Antibody Fv variants against ribosomal protein bL27c

A strand phenylalanine, contacted by both antibody chains, lay at the centre of this site on the large ribosomal subunit protein bL27c. All structures and binding changes here were computational predictions, not observations.

Target: MAHKKGSGSTKNGRDSRSKRLGIKKYGGQTVKSGNIIIRQRGMKFKAGLNTKSGKDDTLFATANGIVFFKKRKNKPTTVDIILS

Starting Fv: VH: QVQLVQSGAEVKKPGSSVKVSCKASGGTSRGFVIGWVRQAPGQGLEWVGSVLPVPNYANYARKFQGRVTITADKSSNIAYMELTSLRFEDTAVYYCARIKFSTDGGLLFYNHFSMDVWGQGTTVTVSS VL: QSALTQPPSASGSPGQSVTISCTGTYNDDEYENSVSWYQQHAGKVPKLMIFEDSKRPSGVPDRFSGSKSGNTASLTVSGLQAEDEADYYCSSSTDDTFGLVFGGGTKLTVL

Residues are numbered sequentially along each chain, not by an antibody scheme, and binder residues are marked heavy or light. Initially, CDR-H3 ran along target F68 to K71, CDR-H2 reached target F68, I82 and S84, and the acidic CDR-L1 faced the basic target loop around R72 and K73.

1. Introduced into the binder, heavy L107V + heavy F109Y + light F98Y gave a predicted affinity that was severely compromised, and the starting design was retained. Heavy L107 had rested on target F45 and F69, heavy F109 on target F69, K71 and T77, and light F98 on target F68. Shortening the leucine or adding hydroxyls may have disturbed this largely nonpolar packing, but the variant could not be placed reliably.

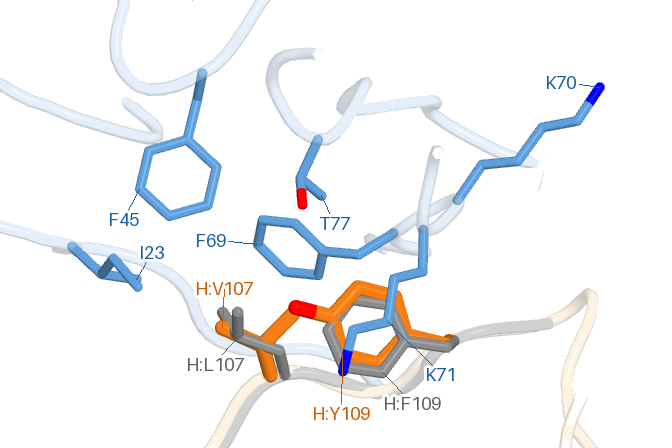
Heavy F109Y and L107V near target F45, F69, K71 and T77, with old side chains gray, new ones orange and target residues blue. In every panel, a dashed line is a polar contact in that particular model; the text counts only contacts that most of the models share.

2. The heavy L108N variant brought no predicted gain or loss and was set aside. In CDR-H3, the leucine had covered target G27 and F68 and made a backbone hydrogen bond with F69, which the polar asparagine only grazed. New packing of heavy P55 and Y57 on target I66 may have compensated.

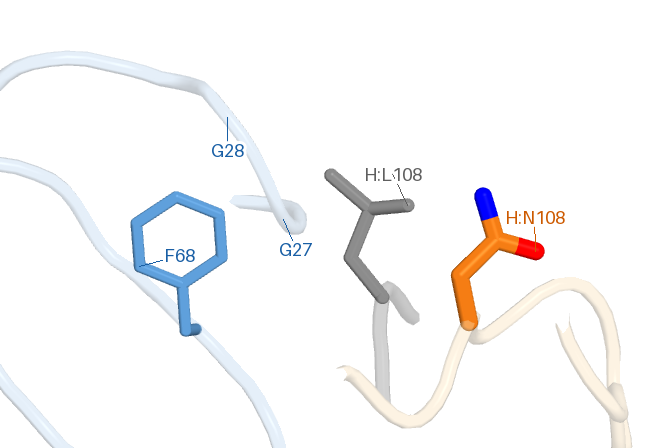
Heavy L108N with target G27, G28 and F68.

3. Carrying heavy Y57L + L107Y + L108I, the binder was predicted to bind worse than the best design so far and was dropped. Heavy Y107 preserved the leucine's contacts, while heavy I108 kept its backbone bond but no longer covered target G27 or F68. In CDR-H2, heavy L57 exchanged target I82 for I66. Heavy F101 also left target F68, so poorer coverage of that ring was a plausible cause.

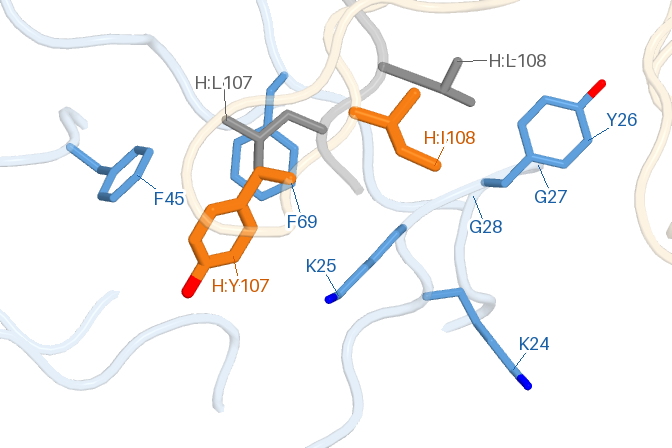
Heavy L108I and L107Y with target Y26, G27, F45 and F69.

4. The modelled outcome of heavy L108V + heavy Y110P + light D28Q was a greatly destabilized complex, so the variant was discarded. Heavy V108 kept the leucine's contacts, and light Q28 lost only a marginal one with target K73. Heavy P110 lost the tyrosine's hydrogen bonds to target D80 and the F69 backbone. Proline has no amide hydrogen for pairing with a strand, making it the likeliest cause, though it was not tested alone.

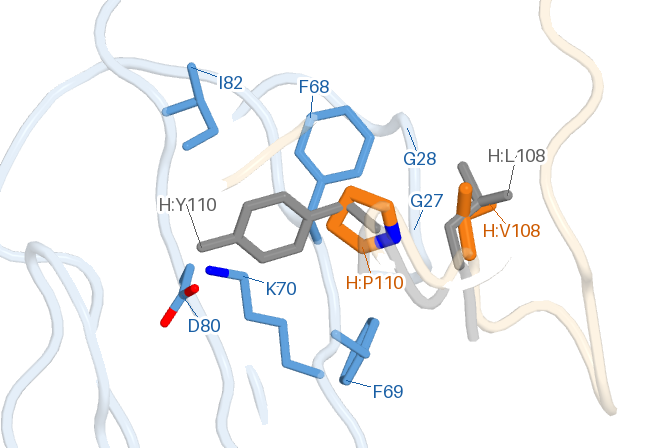
Heavy Y110P and L108V with target G27, F68, F69, K70 and D80.

5. What heavy P55V did was boost predicted binding, and this became the best design so far. The CDR-H2 proline had lain against target S84, whereas valine met target I66 and L83. Heavy V54 also reached target I66, and heavy Y57 reached target L83. Better burial of this hydrophobic patch probably outweighed the loss of a salt bridge between light E30 and target K46.

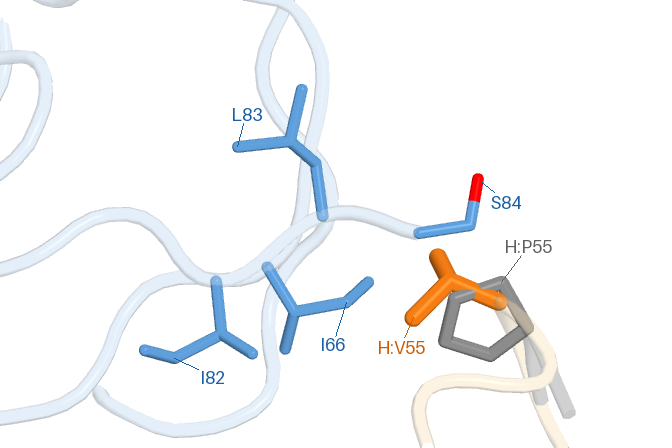
Heavy P55V with target I66, I82, L83 and S84.

6. In summary, heavy Y110I was a neutral change in predicted binding and was not adopted. Isoleucine gave up the hydrogen bond to target D80, but stayed on target F68 and K70, added I82 and kept the backbone bond with F69. Hydrophobic packing and backbone pairing appeared to matter more than the hydroxyl.

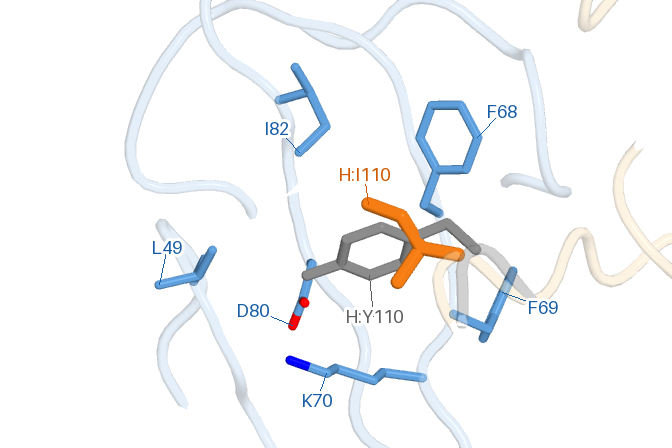
Heavy Y110I with target F68, F69, K70, D80 and I82.

7. With heavy L52V + heavy Y57H + light D29M introduced, predicted affinity was badly compromised, and the variant was rejected. Heavy L52 in CDR-H2 had spanned target I66, F68 and I82, but the shorter valine made no lasting contact. Heavy H57 kept target I82 and lost L83, while light M29 gained a backbone hydrogen bond to target K73. The lost hydrophobic packing was a likely cause, though no mutation was isolated.

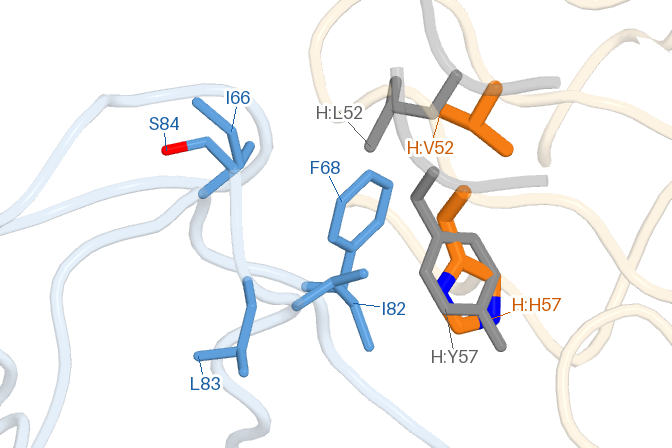
Heavy Y57H and L52V with target I66, F68, I82 and L83.

8. The heavy H112Q variant was predicted to bind better and became the best design so far. Histidine and glutamine at this CDR-H3 position both lay against target K71. A flexible, neutral amide may suit a neighbouring lysine, but the unchanged contacts did not explain the gain.

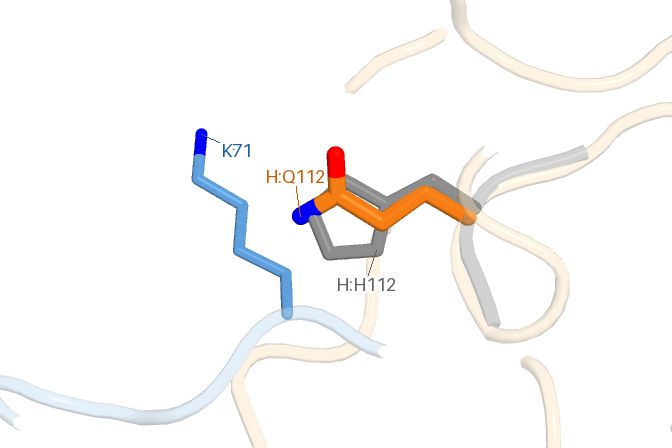
Heavy H112Q with target K71.

9. Carrying heavy R30N + heavy G31A + light S93T, the binder was expected to bind better than the best design so far, and replaced it. In CDR-H1, heavy R30 had leaned on target G28, whereas asparagine hydrogen-bonded to target T30. The methyl of heavy A31 met target F68, which glycine had only brushed. Light 93 stayed off the target. Either heavy mutation could have helped, but their effects were not separated.

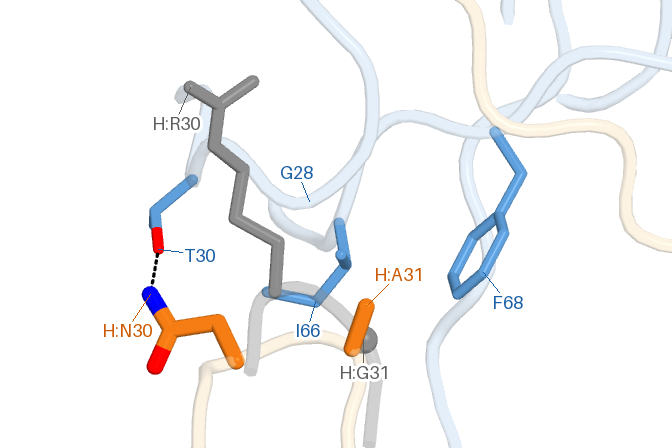
Heavy R30N and G31A with target G28, T30, I66 and F68, the old binder laid onto the new pose.

10. The computed outcome of heavy L52K was a strongly destabilized complex, and the leucine was retained. Lysine gave up the packing on target F68 and I82, and heavy N30 and A31 lost their contacts too. Burying a charge against these nonpolar side chains would be costly, which probably explained the result.

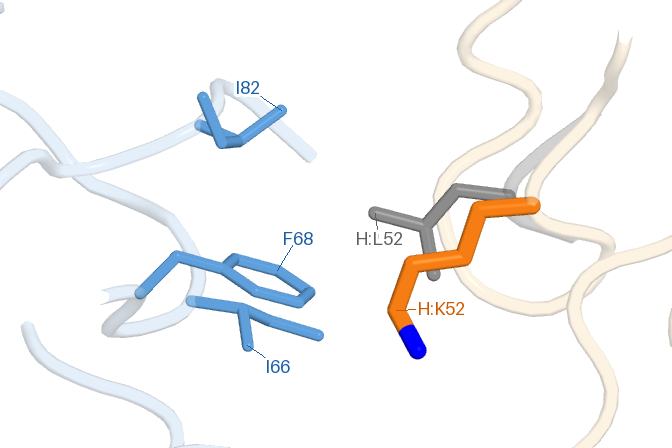
Heavy L52K with target I66, F68 and I82.

11. What heavy Y57H + heavy G105L + light F98W did was reduce predicted binding, so none was kept. Heavy H57 held target I82 but traded packing on L83 and S84 for a hydrogen bond to the L83 backbone. Heavy L105 reached target R17, where glycine had skimmed Y26, and light W98 still covered target F68 and I82. Heavy Q112 left target K71. Thinner packing or the loss of a flexible CDR-H3 glycine could have been responsible.

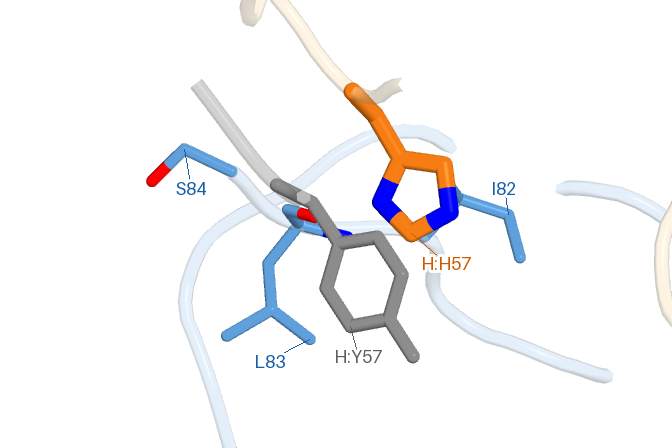
Heavy Y57H with target I82, L83 and S84.

12. In summary, the reversion heavy V55P was a predicted setback, and valine stayed. Proline touched target L83 and S84 but missed I66. Heavy V54 also left target I66, and heavy N30 lost its hydrogen bond. This supported the inference that valine helped seat CDR-H2 on the hydrophobic patch.

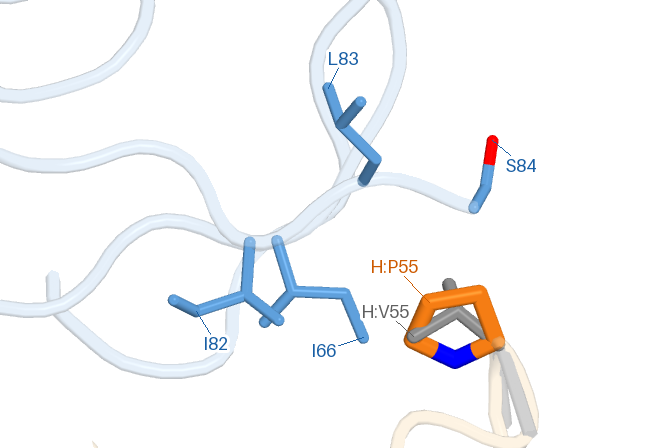
Heavy V55P with target I66, I82, L83 and S84.

13. Introduced into the updated binder, heavy Y110I gave a predicted affinity that was conserved, and it was not carried forward. Isoleucine again lost target D80 while keeping F68, K70, I82 and the backbone bond with F69. The hydroxyl thus seemed dispensable in both backgrounds.

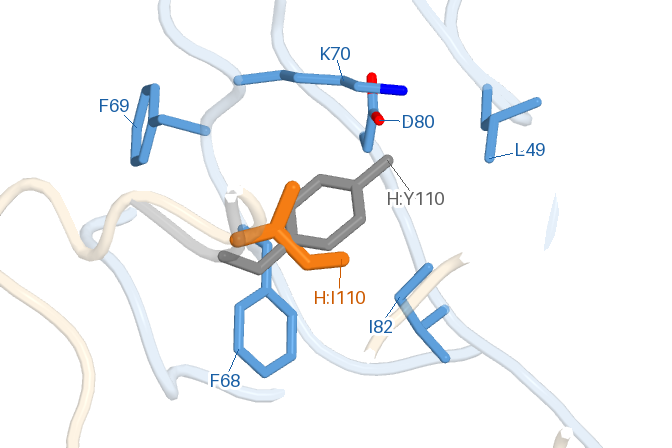
Heavy Y110I with target F68, F69, K70, D80 and I82.

14. The heavy L52I + heavy F101M + light Y31V variant was predicted to bind worse and was dropped. Heavy I52 and M101 kept their predecessors' contacts around target F68. Light Y31 in CDR-L1 had lain along target K70 and R72, but the smaller valine scarcely reached that loop. Heavy N30, A31 and V54 also lost contacts, so the cost could not be assigned to one mutation.

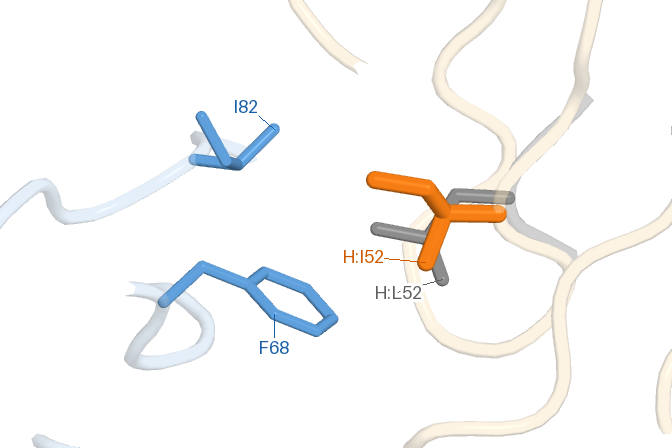
Heavy L52I with target F68 and I82.

15. Carrying heavy P53F, the binder was predicted to bind like the best design so far, which was retained. Neither residue at this CDR-H2 position made lasting contact with the target, so the added ring apparently had nothing to bury against.

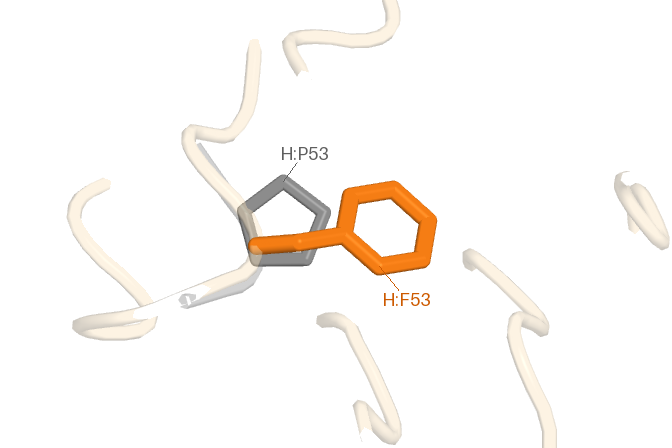
Heavy P53F, the old binder laid onto the new pose, with no target residue close enough to draw.

16. The modelled outcome of heavy F101L was a complex of about the same stability, and the mutation was not adopted. Leucine took over the CDR-H3 phenylalanine's contact with target F68, although heavy A31 and light F98 slipped off that ring. An aromatic side chain did not appear necessary here.

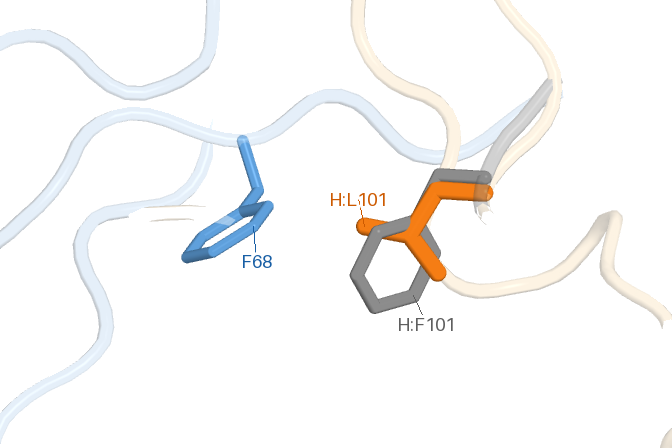
Heavy F101L with target F68.

The best design overall was variant 9, combining heavy R30N + G31A + P55V + H112Q with light S93T. It was predicted to bind far better than the starting Fv, with a confidently modelled interface.

Final Fv: VH: QVQLVQSGAEVKKPGSSVKVSCKASGGTSNAFVIGWVRQAPGQGLEWVGSVLPVVNYANYARKFQGRVTITADKSSNIAYMELTSLRFEDTAVYYCARIKFSTDGGLLFYNQFSMDVWGQGTTVTVSS VL: QSALTQPPSASGSPGQSVTISCTGTYNDDEYENSVSWYQQHAGKVPKLMIFEDSKRPSGVPDRFSGSKSGNTASLTVSGLQAEDEADYYCSSTTDDTFGLVFGGGTKLTVL

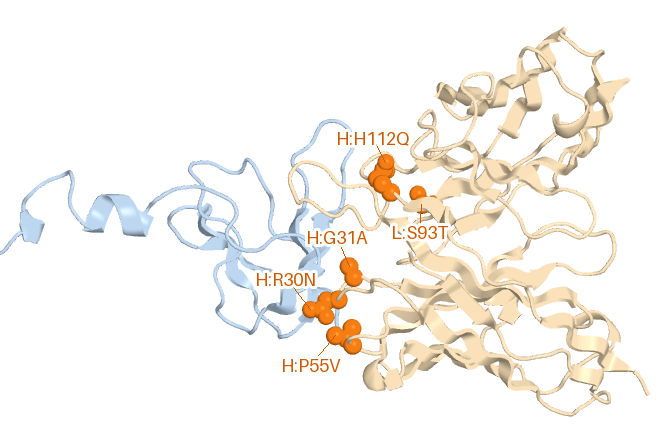
The final complex, target pale blue and binder pale orange, with side chains that differ from the start as orange spheres.

Overall, the predictions favored nonpolar coverage of target F68 and the neighbouring I66, I82 and L83, with leucine at heavy 52 and valine at heavy 55. Heavy 101 accepted phenylalanine or leucine. Heavy 110 accepted tyrosine or isoleucine, both of which preserved backbone pairing with target F69, and heavy L107 and F109 covered that residue's ring.

Around this core, the predictions favored glutamine at heavy 112 beside target K71 and, as part of a joint change, asparagine and alanine at heavy 30 and 31. Light Y31 and the acidic light E30 remained against the basic target loop. The clearest things to avoid were lysine at heavy 52 and proline at heavy 55. Proline at heavy 110 and smaller side chains at heavy 52, heavy 57 or light 31 were also suspect, though seen only in combinations.